# Designing a minibinder against PilP

How does a small protein hold on to the exposed side of a β-sheet? This site on PilP, a type IV pilus biogenesis protein from Pseudidiomarina, offers a strand edge with backbone groups available for hydrogen bonding, a greasy face rich in valine, and a rim of charged residues. A binder has to cope with all of them at once.

Target sequence: MMTIMTTCLVMSMGSVQATEATLAQLRTSELQERLAQTEAKRLQLELQMAQARHAMQQLRPTPTLTQIEQELAATELVSVVTDATGSVVVLRYRDELIRLRAEQLGAYDLFAEVHPDKVRLKRLGYFRDLPMTELW

Starting binder: SKLLRAIYIIFERLLKNGKFKPKDDDDGDDDTLDAFAQAVAAVREALKKLGQPPPPIVINIDNPESLDKFMRFAKKLEERA

The two are predicted to dock like this:
């Protein structure tokens, strides 16, 4: 019943005393950090492979204007993460995960603008607004 | 579930030290934001595999309330078996 709440209390490190249980918790935390770093690198490699797959698709002929509108209409917003340096937007475009920096031209000539309530996605003179909800 | 733990650990490190750094620290680019965005996208995609399309996950790292909301969400997801 207390497993998750105990983890939060350990974050108040100024009063924690070393005990047998505390030492085991510290070792577990260190192992979890190393596993998380490995998982983050694996996720990064997976995204790099998706980007390479996208580059291979750029060898196909230029799509028609109607096709561009259809592809924008089918695009799904996956995540937006923002900090002081800018925003990174992840989309599912043509069933492929694509990572874009806001205000920069990216894969497939996609350009993302981050607004308070939406992401405006542009390509070749067309645009579509992808709504953002604050579910968090 | 391993993906959720990775996200939790990444956020916890950002809160403690302000930045996440992988062992390869020679790049100096936007690695922290890129890594975080990749991890958040992975969480959203894992949720999609559970059979309901989730809304997009939107996080402002410089807003403590935004991070706290996501941490509470991650803890709730970790508690579900």
């Amino acid at each position: 019943m207390m497993t998750i709440m105990t983890t939060c209390l350990v974050m108040s490190m100024g009063s924690v005393q070393a005990t047998e249980a505390t030492l085991a918790q510290l070792r577990t935390s260190e192992l979890q950090e190393r596993l998380a770093q490995t998982e983050a690198k694996r996720l990064q490699l997976e995204l790099q492979m998706a980007q390479a797959r996208h580059a291979m698709q750029q060898l196909r002929p230029t799509p028609t204007l109607t096709q561009i509108e259809q592809e924008l209409a089918a695009t799904e917003l996956v995540s937006v993460v923002t900090d002081a340096t800018g925003s990174v937007v992840v989309l599912r475009y043509r069933d492929e995960l694509i990572r874009l920096r806001a205000e920069q031209l990216g894969a497939y000539d996609l350009f993302a603008e981050v607004h308070p309530d939406k992401v405006r996605l542009k390509r070749l003179g067309y645009f579509r607004d992808l709504p953002m909800t604050e579910l968090w | 579930s391993k993906l959720l733990r990775a996200i939790y650990i990444i956020f916890e490190r950002l809160l403690k030290n302000g930045k996440f750094k992988p062992k390869d620290d020679d790049d100096g680019d936007d690695d922290t934001l890129d890594a975080f965005a990749q991890a958040v996208a992975a969480v959203r995609e894992a949720l999609k595999k559970l059979g309901q399309p989730p809304p997009p996950i939107v996080i402002n790292i410089d807003n403590p309330e935004s991070l706290d909301k996501f941490m509470r969400f991650a803890k709730k997801l970790e508690e579900r078996a």

All structures and binding effects here were computed, and none was measured.

The 81-residue starting binder laid its strand along target V78 to T82 and its second helix across target V81, V88 and V90. Its third helix met the target's terminal W136. A script chose the mutations, applying each set to the best design so far.

## R44H/I59V

Binder R44, in the second helix, formed a salt bridge with target E76 and touched V78. Binder I59 made backbone hydrogen bonds with target V80 and T82. R44H/I59V yielded a binder predicted to grip the target more firmly, and it became the best design so far.

The pose shifted. H44 kept the V78 contact without the salt bridge, V59 preserved the strand pairing, and the binder's first helix gained contacts with target E39 and A40. Smaller side chains may have let the binder settle better, though neither mutation was tested alone.

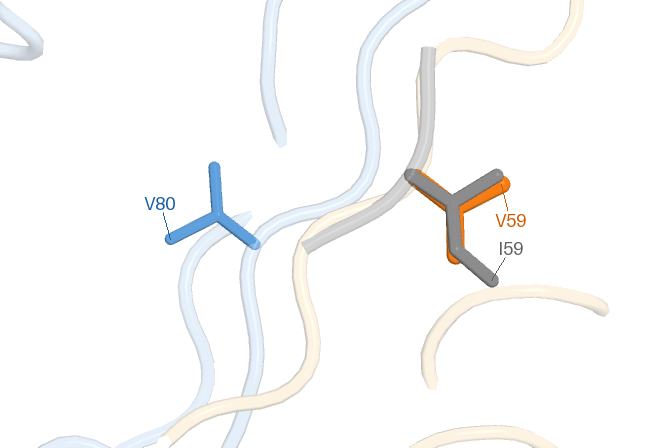
I59V beside target V80, with the old side chain in gray, the new one in orange and the target in blue. Here and below, any dashes link polar atoms that lie close in one sampled model; the text goes by what most predictions agree on, which may be fewer bonds.

## L3F

Binder L3, in the first helix, rested against target L43. Were the binder to take on L3F, the predicted result would be essentially no change in binding, so leucine stayed.

F3 found no lasting partner, and the helix lost its contacts with target A36, E39 and A40. That patch apparently contributed little.

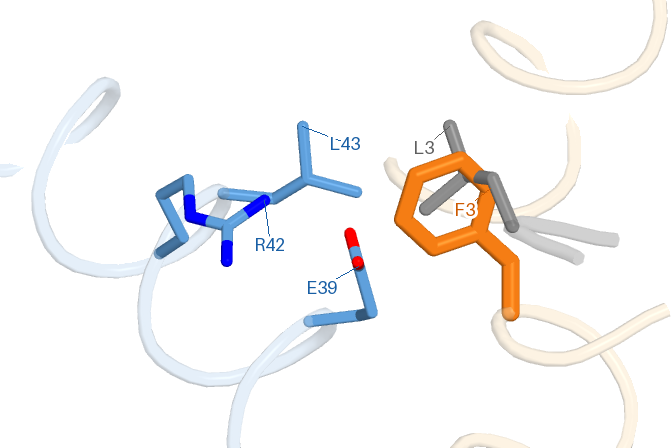
L3F with target E39, R42 and L43.

## P55Y/V58M/F70W

Binder P55, in the loop before the strand, and F70, in the third helix, both touched target W136. The strand's V58 lay against target V80 and M132. Predicted engagement of the target by this variant waned, and it was set aside.

Y55 moved to target L135, M58 kept M132 but lost V80, and W70 stayed on W136. The larger side chains may have fitted poorly around the target's tail, but their effects could not be separated.

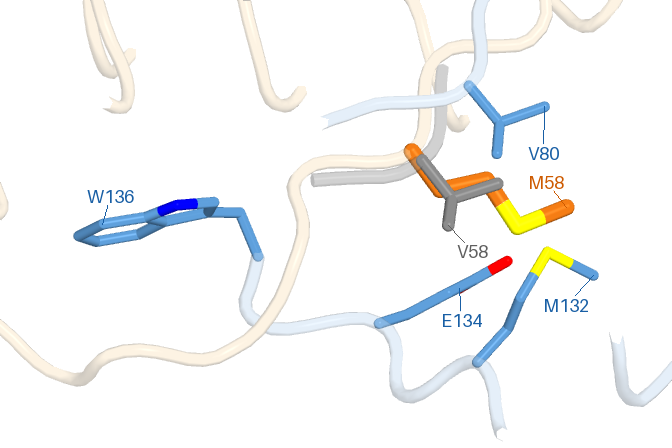
V58M with target V80, M132, E134 and W136.

## H44I/K48H/I57T

Binder H44 touched target V78, and K48 formed a salt bridge with target E76. Binder I57 paired with the backbone of target V78 and V80 while touching W136. Together, the mutations gave a binder predicted to hold the target less firmly, and they were dropped.

In a shifted pose, I44 still reached V78, but H48 lost the salt bridge. T57 gave up W136 and traded the V78 pairing for a hydrogen bond to target S79. Disturbing the start of the paired strand was a plausible cost.

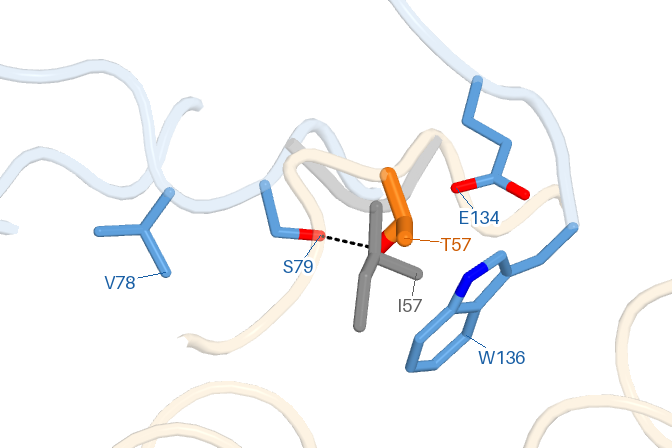
I57T with target V78, S79, E134 and W136.

## I57L

Binder I57, with its backbone on target V78 and V80 and its side chain on W136, now changed alone. With I57L, the predicted result was an improvement in binding, making this the best design so far.

L57 kept the same partners, while binder I61 moved from target V81 to D83. Leucine branches farther from the backbone than isoleucine and may fit this space better, although the contacts alone did not explain the gain.

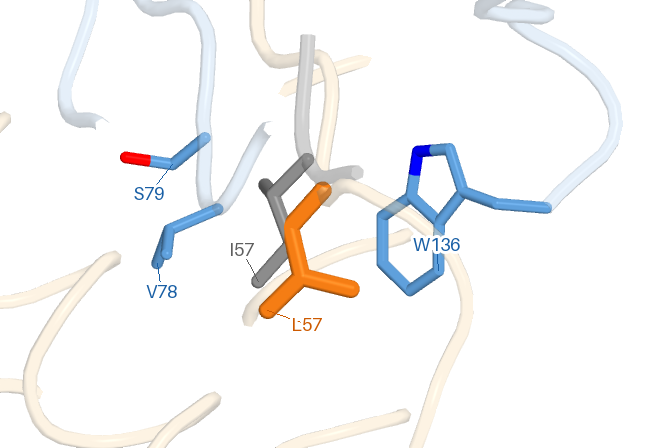
I57L with target V78, S79 and W136.

## I61L

Just past the strand, binder I61 made a backbone hydrogen bond with target T82 and touched D83. Modelled engagement by the I61L variant persisted about unchanged, and isoleucine was retained.

The pose shifted, with L61 keeping both interactions and also reaching target V81. Either hydrophobic isomer seemed to serve here.

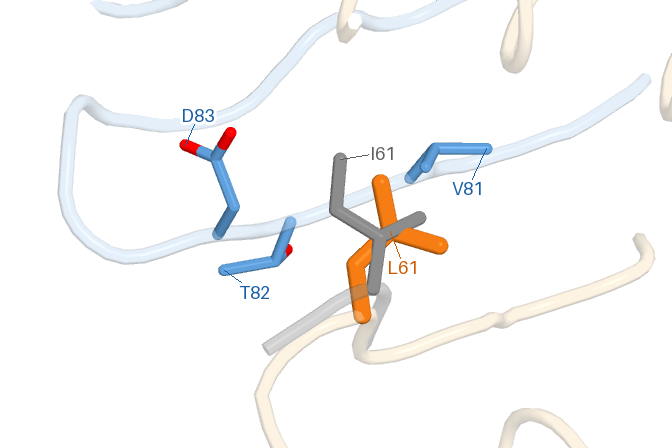
I61L with target V81, T82 and D83, the old binder laid onto the new pose.

## K19S/D62I

Binder K19 sat in a loop with no regular target partner. Binder D62, in another loop, touched target D83 and hydrogen-bonded to the backbone of A84. K19S/D62I yielded a binder expected to grip about as firmly, and it was not adopted.

S19 stayed clear of the target, and I62 kept only the D83 contact. The hydrogen bond to A84 therefore looked dispensable.

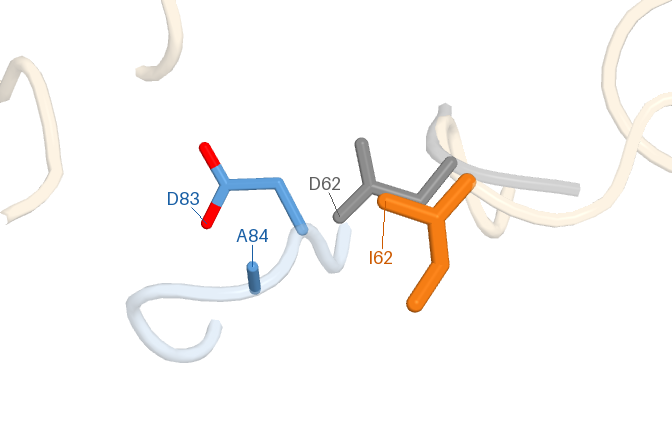
D62I with target D83 and A84.

## L33G/F36E

In the second helix, binder L33 nestled among target V81, T82, D83, S87 and V88, while F36 also covered V81. The predicted result of L33G/F36E was a large loss of binding, and the pair was rejected.

The pose shifted, G33 only grazed target R99, and E36 made no lasting contact. Binder A37 also lost target V81 and V88. Glycine removes a side chain and loosens helices, and glutamate puts a charge beside a greasy surface, so either could have undone this hydrophobic cluster.

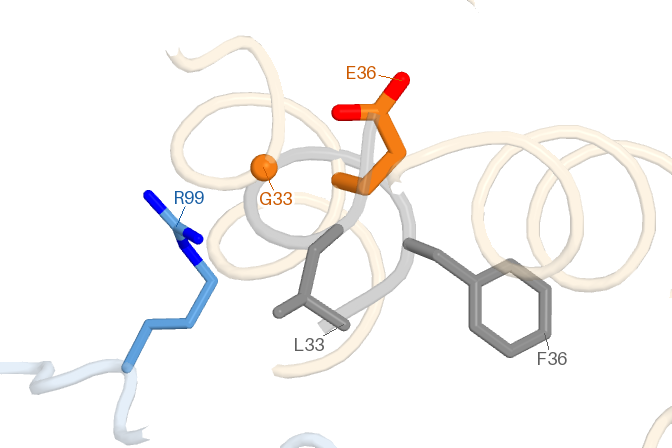
L33G/F36E with target R99, the old binder laid onto the new pose.

## P56I/F70I

Binder P56, just before the strand, touched target L77, and binder F70 touched target W136. Predicted engagement by the P56I/F70I variant weakened, so neither mutation was kept.

Both isoleucines retained those partners, but binder K69 lost its hydrogen bond to the backbone of target E134, and binder V40 left target S79. Losing proline's rigidity or phenylalanine's broad ring may have loosened the fit.

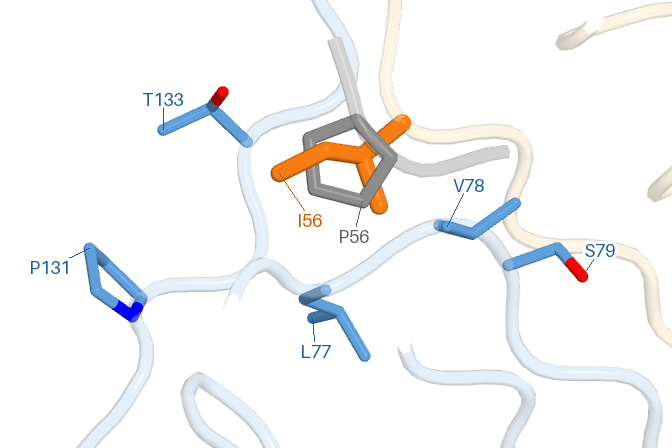
P56I with target L77, V78, S79, P131 and T133.

## L33F/F36M/V58P

Binder L33 and F36 both covered target V81, while binder V58 lay against target M132 and E134. This combination gave a binder predicted to grip far less firmly, and it was discarded.

No reliable bound arrangement emerged, leaving no contacts to interpret. Proline lacks a backbone NH and usually disrupts strands, which made V58P a suspect on chemical grounds only.

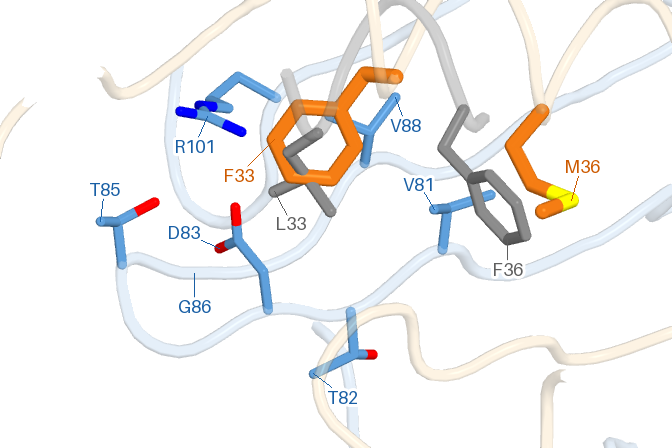
L33F/F36M with target V81, T82, D83, T85, G86, V88 and R101.

## A37Q/V58A

Binder A37 faced target V81 and V88 from the second helix, and binder V58 touched target M132 and E134. Were the binder to take on both mutations, the predicted result would be a severe loss of binding. Neither was carried forward.

Again, the complex could not be modelled with confidence. Glutamine may have forced a long polar group between the valines, while alanine offers less hydrophobic surface than valine and favors strands less.

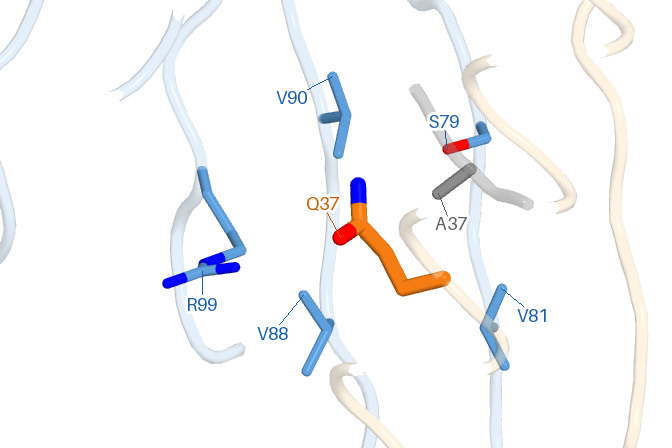
A37Q with target S79, V81, V88, V90 and R99.

## D34E

Binder D34, in the second helix, formed salt bridges with target R99 and R101. Computed engagement by the D34E variant held about steady, and aspartate stayed.

E34 merely brushed target V88 and R99. Losing the salt bridges cost little, perhaps because exposed charges are already well satisfied by water.

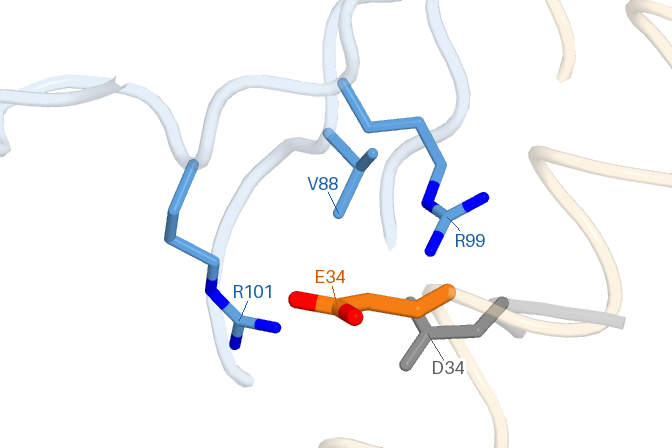
D34E with target V88, R99 and R101.

## L33F/A37V/K76R

Binder L33 and A37 shared target V81 and V88, while binder K76, in the third helix, had no regular target contact. These mutations yielded a binder predicted to grip more firmly, and it became the best design so far.

F33 touched target V81, D83 and V88, V37 kept both valines, and R76 stayed off the interface. Extra hydrophobic bulk probably filled the space over the sheet, though no single mutation could be credited. F33 was evidently acceptable here, which cast more suspicion on F36M or V58P in the earlier combination.

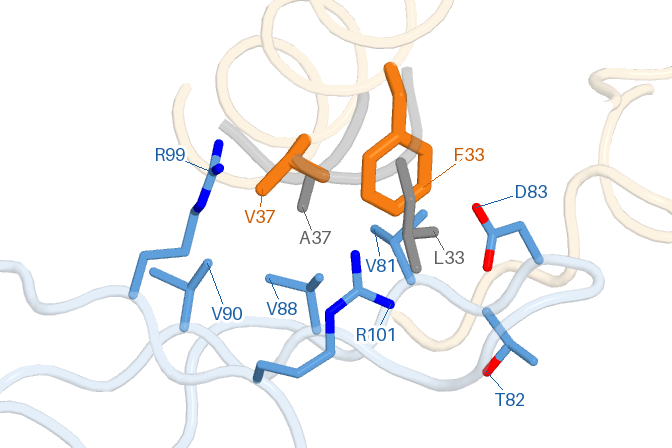
L33F/A37V with target V81, T82, D83, V88, V90, R99 and R101.

## V43A/K48R/K69A

Binder V43, in the second helix, had no steady partner on the target. Binder K48 bridged to target E76 near the like-charged R92, and binder K69 hydrogen-bonded to the backbone of target E134 and touched W136. The predicted result was a loss of binding, and the set was dropped.

A43 remained out of contact, R48 lay against R92 without the salt bridge, and A69 only skimmed target L135 and W136. Binder P55 also lost target T133 and W136, suggesting a looser hold on the tail.

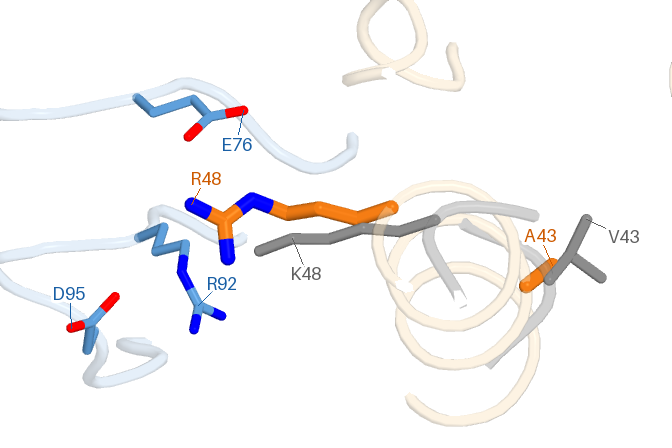
K48R/V43A with target E76, R92 and D95, the old binder laid onto the new pose.

## K23A/K48R/N60D

Binder K23 lay in a loop without a target partner, K48 bridged to target E76, and the strand's N60 touched target T82. Predicted engagement by this variant persisted much as before, and it was not adopted.

A23 made no contact, D60 kept T82, and R48 again traded E76 for R92. Since K48R was tolerated here, V43A or K69A more likely explained the previous loss.

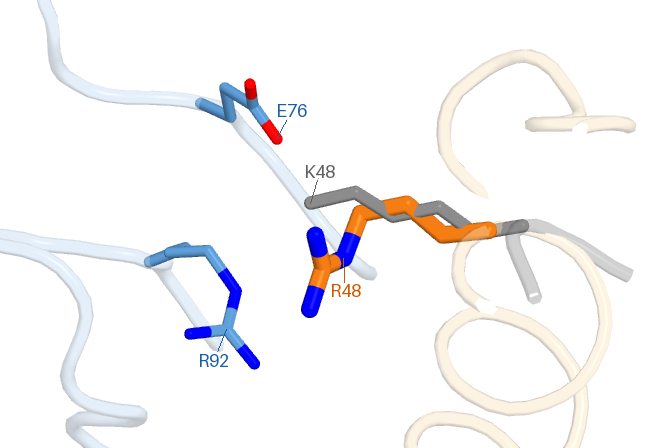
K48R with target E76 and R92, the old binder laid onto the new pose.

## Q38D

Binder Q38, in the second helix, had no lasting target contact in the best design so far. Q38D gave a binder expected to grip about as firmly, so glutamine remained.

D38 formed a new salt bridge with target R99. Its attraction may have been offset by the cost of shedding water.

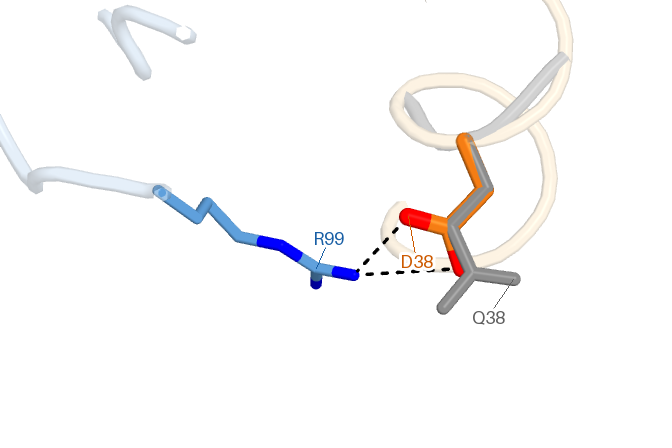
Q38D with target R99.

## P56R/N60D/D62Q

Binder P56 touched target L77, N60 touched target T82, and D62 lay against target D83 and A84, hydrogen-bonding to the latter's backbone. With these mutations, the predicted result was a large loss of binding, and they were rejected.

R56 kept L77 and added hydrogen bonds to target P131 and W136. D60 held on to T82, Q62 lost its hydrogen bond, and binder K69 lost its bond to target E134. N60D and a different replacement of D62 had been tolerated, so P56R was the likeliest cause, perhaps by displacing the target's tail.

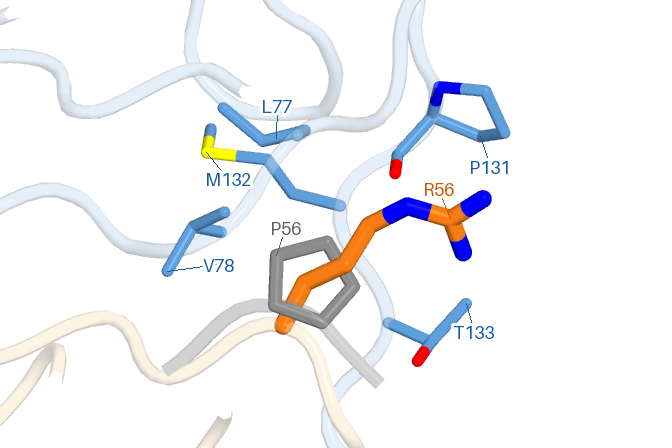
P56R with target L77, V78, P131, M132 and T133.

## K48R/E65A/E78K

Binder K48 bridged to target E76, while binder E65 and E78, in the third helix, had no regular target contacts. Modelled engagement by this variant was about unchanged, and it was not kept.

R48 once more settled against target R92, and A65 and K78 stayed off the interface. These charges seemed to matter little.

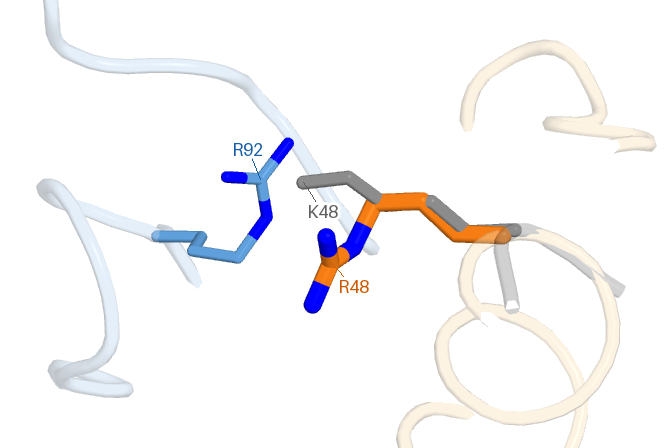
K48R with target R92, the old binder laid onto the new pose.

## Y8I

Binder Y8, in the first helix, made no sustained contact with the target. Y8I yielded a binder predicted to grip just about as firmly, and tyrosine stayed.

I8 also lay away from the target, which probably explains the indifference.

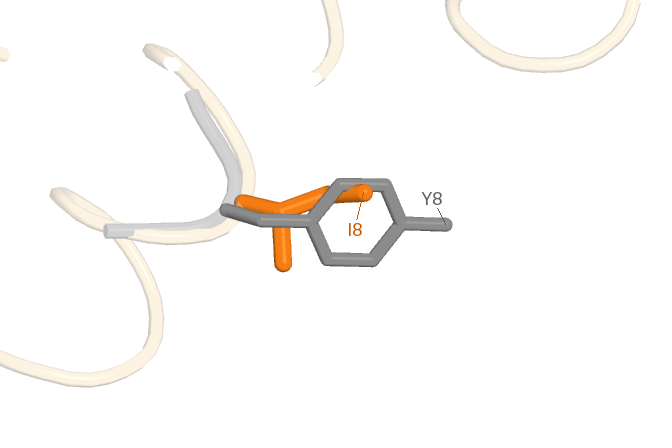
Y8I, with no target residue near enough to draw and the old binder laid onto the new pose.

## What this target wants

The best design overall carried L33F/A37V/R44H/I57L/I59V/K76R. Its interface was modelled with confidence, and its predicted binding was far better than the starting binder's.

Final binder: SKLLRAIYIIFERLLKNGKFKPKDDDDGDDDTFDAFVQAVAAVHEALKKLGQPPPPLVVNIDNPESLDKFMRFAKRLEERA

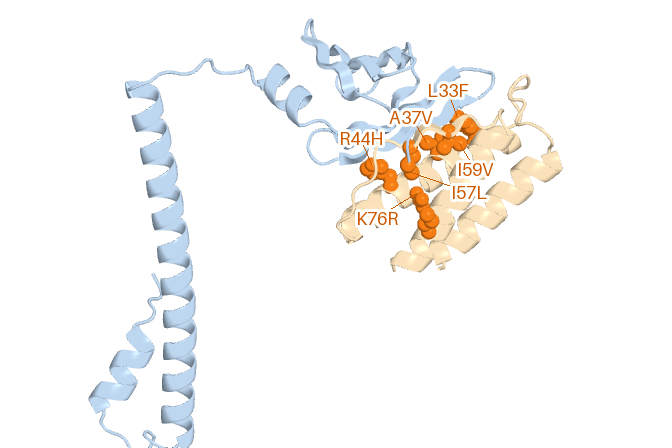
The final complex, with the target in pale blue, the binder in pale orange and side chains that differ from the start as orange spheres.

The predictions favor an intact binder strand paired with target V78, V80 and T82, with leucine at binder position 57 and valines at 58 and 59. They also favor a hydrophobic helix face over target V81, V88 and V90, supplied by binder F33, F36, V37, V40 and A41, with H44 against target V78. Around the target's tail, the preferred arrangement had binder P55, L57, K69 and F73 on W136, and P56 on nearby target L77.

The changes to avoid are glycine, charged or polar residues over the valine patch, a polar residue at binder position 57, and replacements for binder P56, V58 or F70. Each appeared only in designs predicted to bind worse, although always alongside other mutations. Salt bridges at the rim could be gained or lost with little computed effect, so the predictions put hydrophobic fit and backbone pairing first.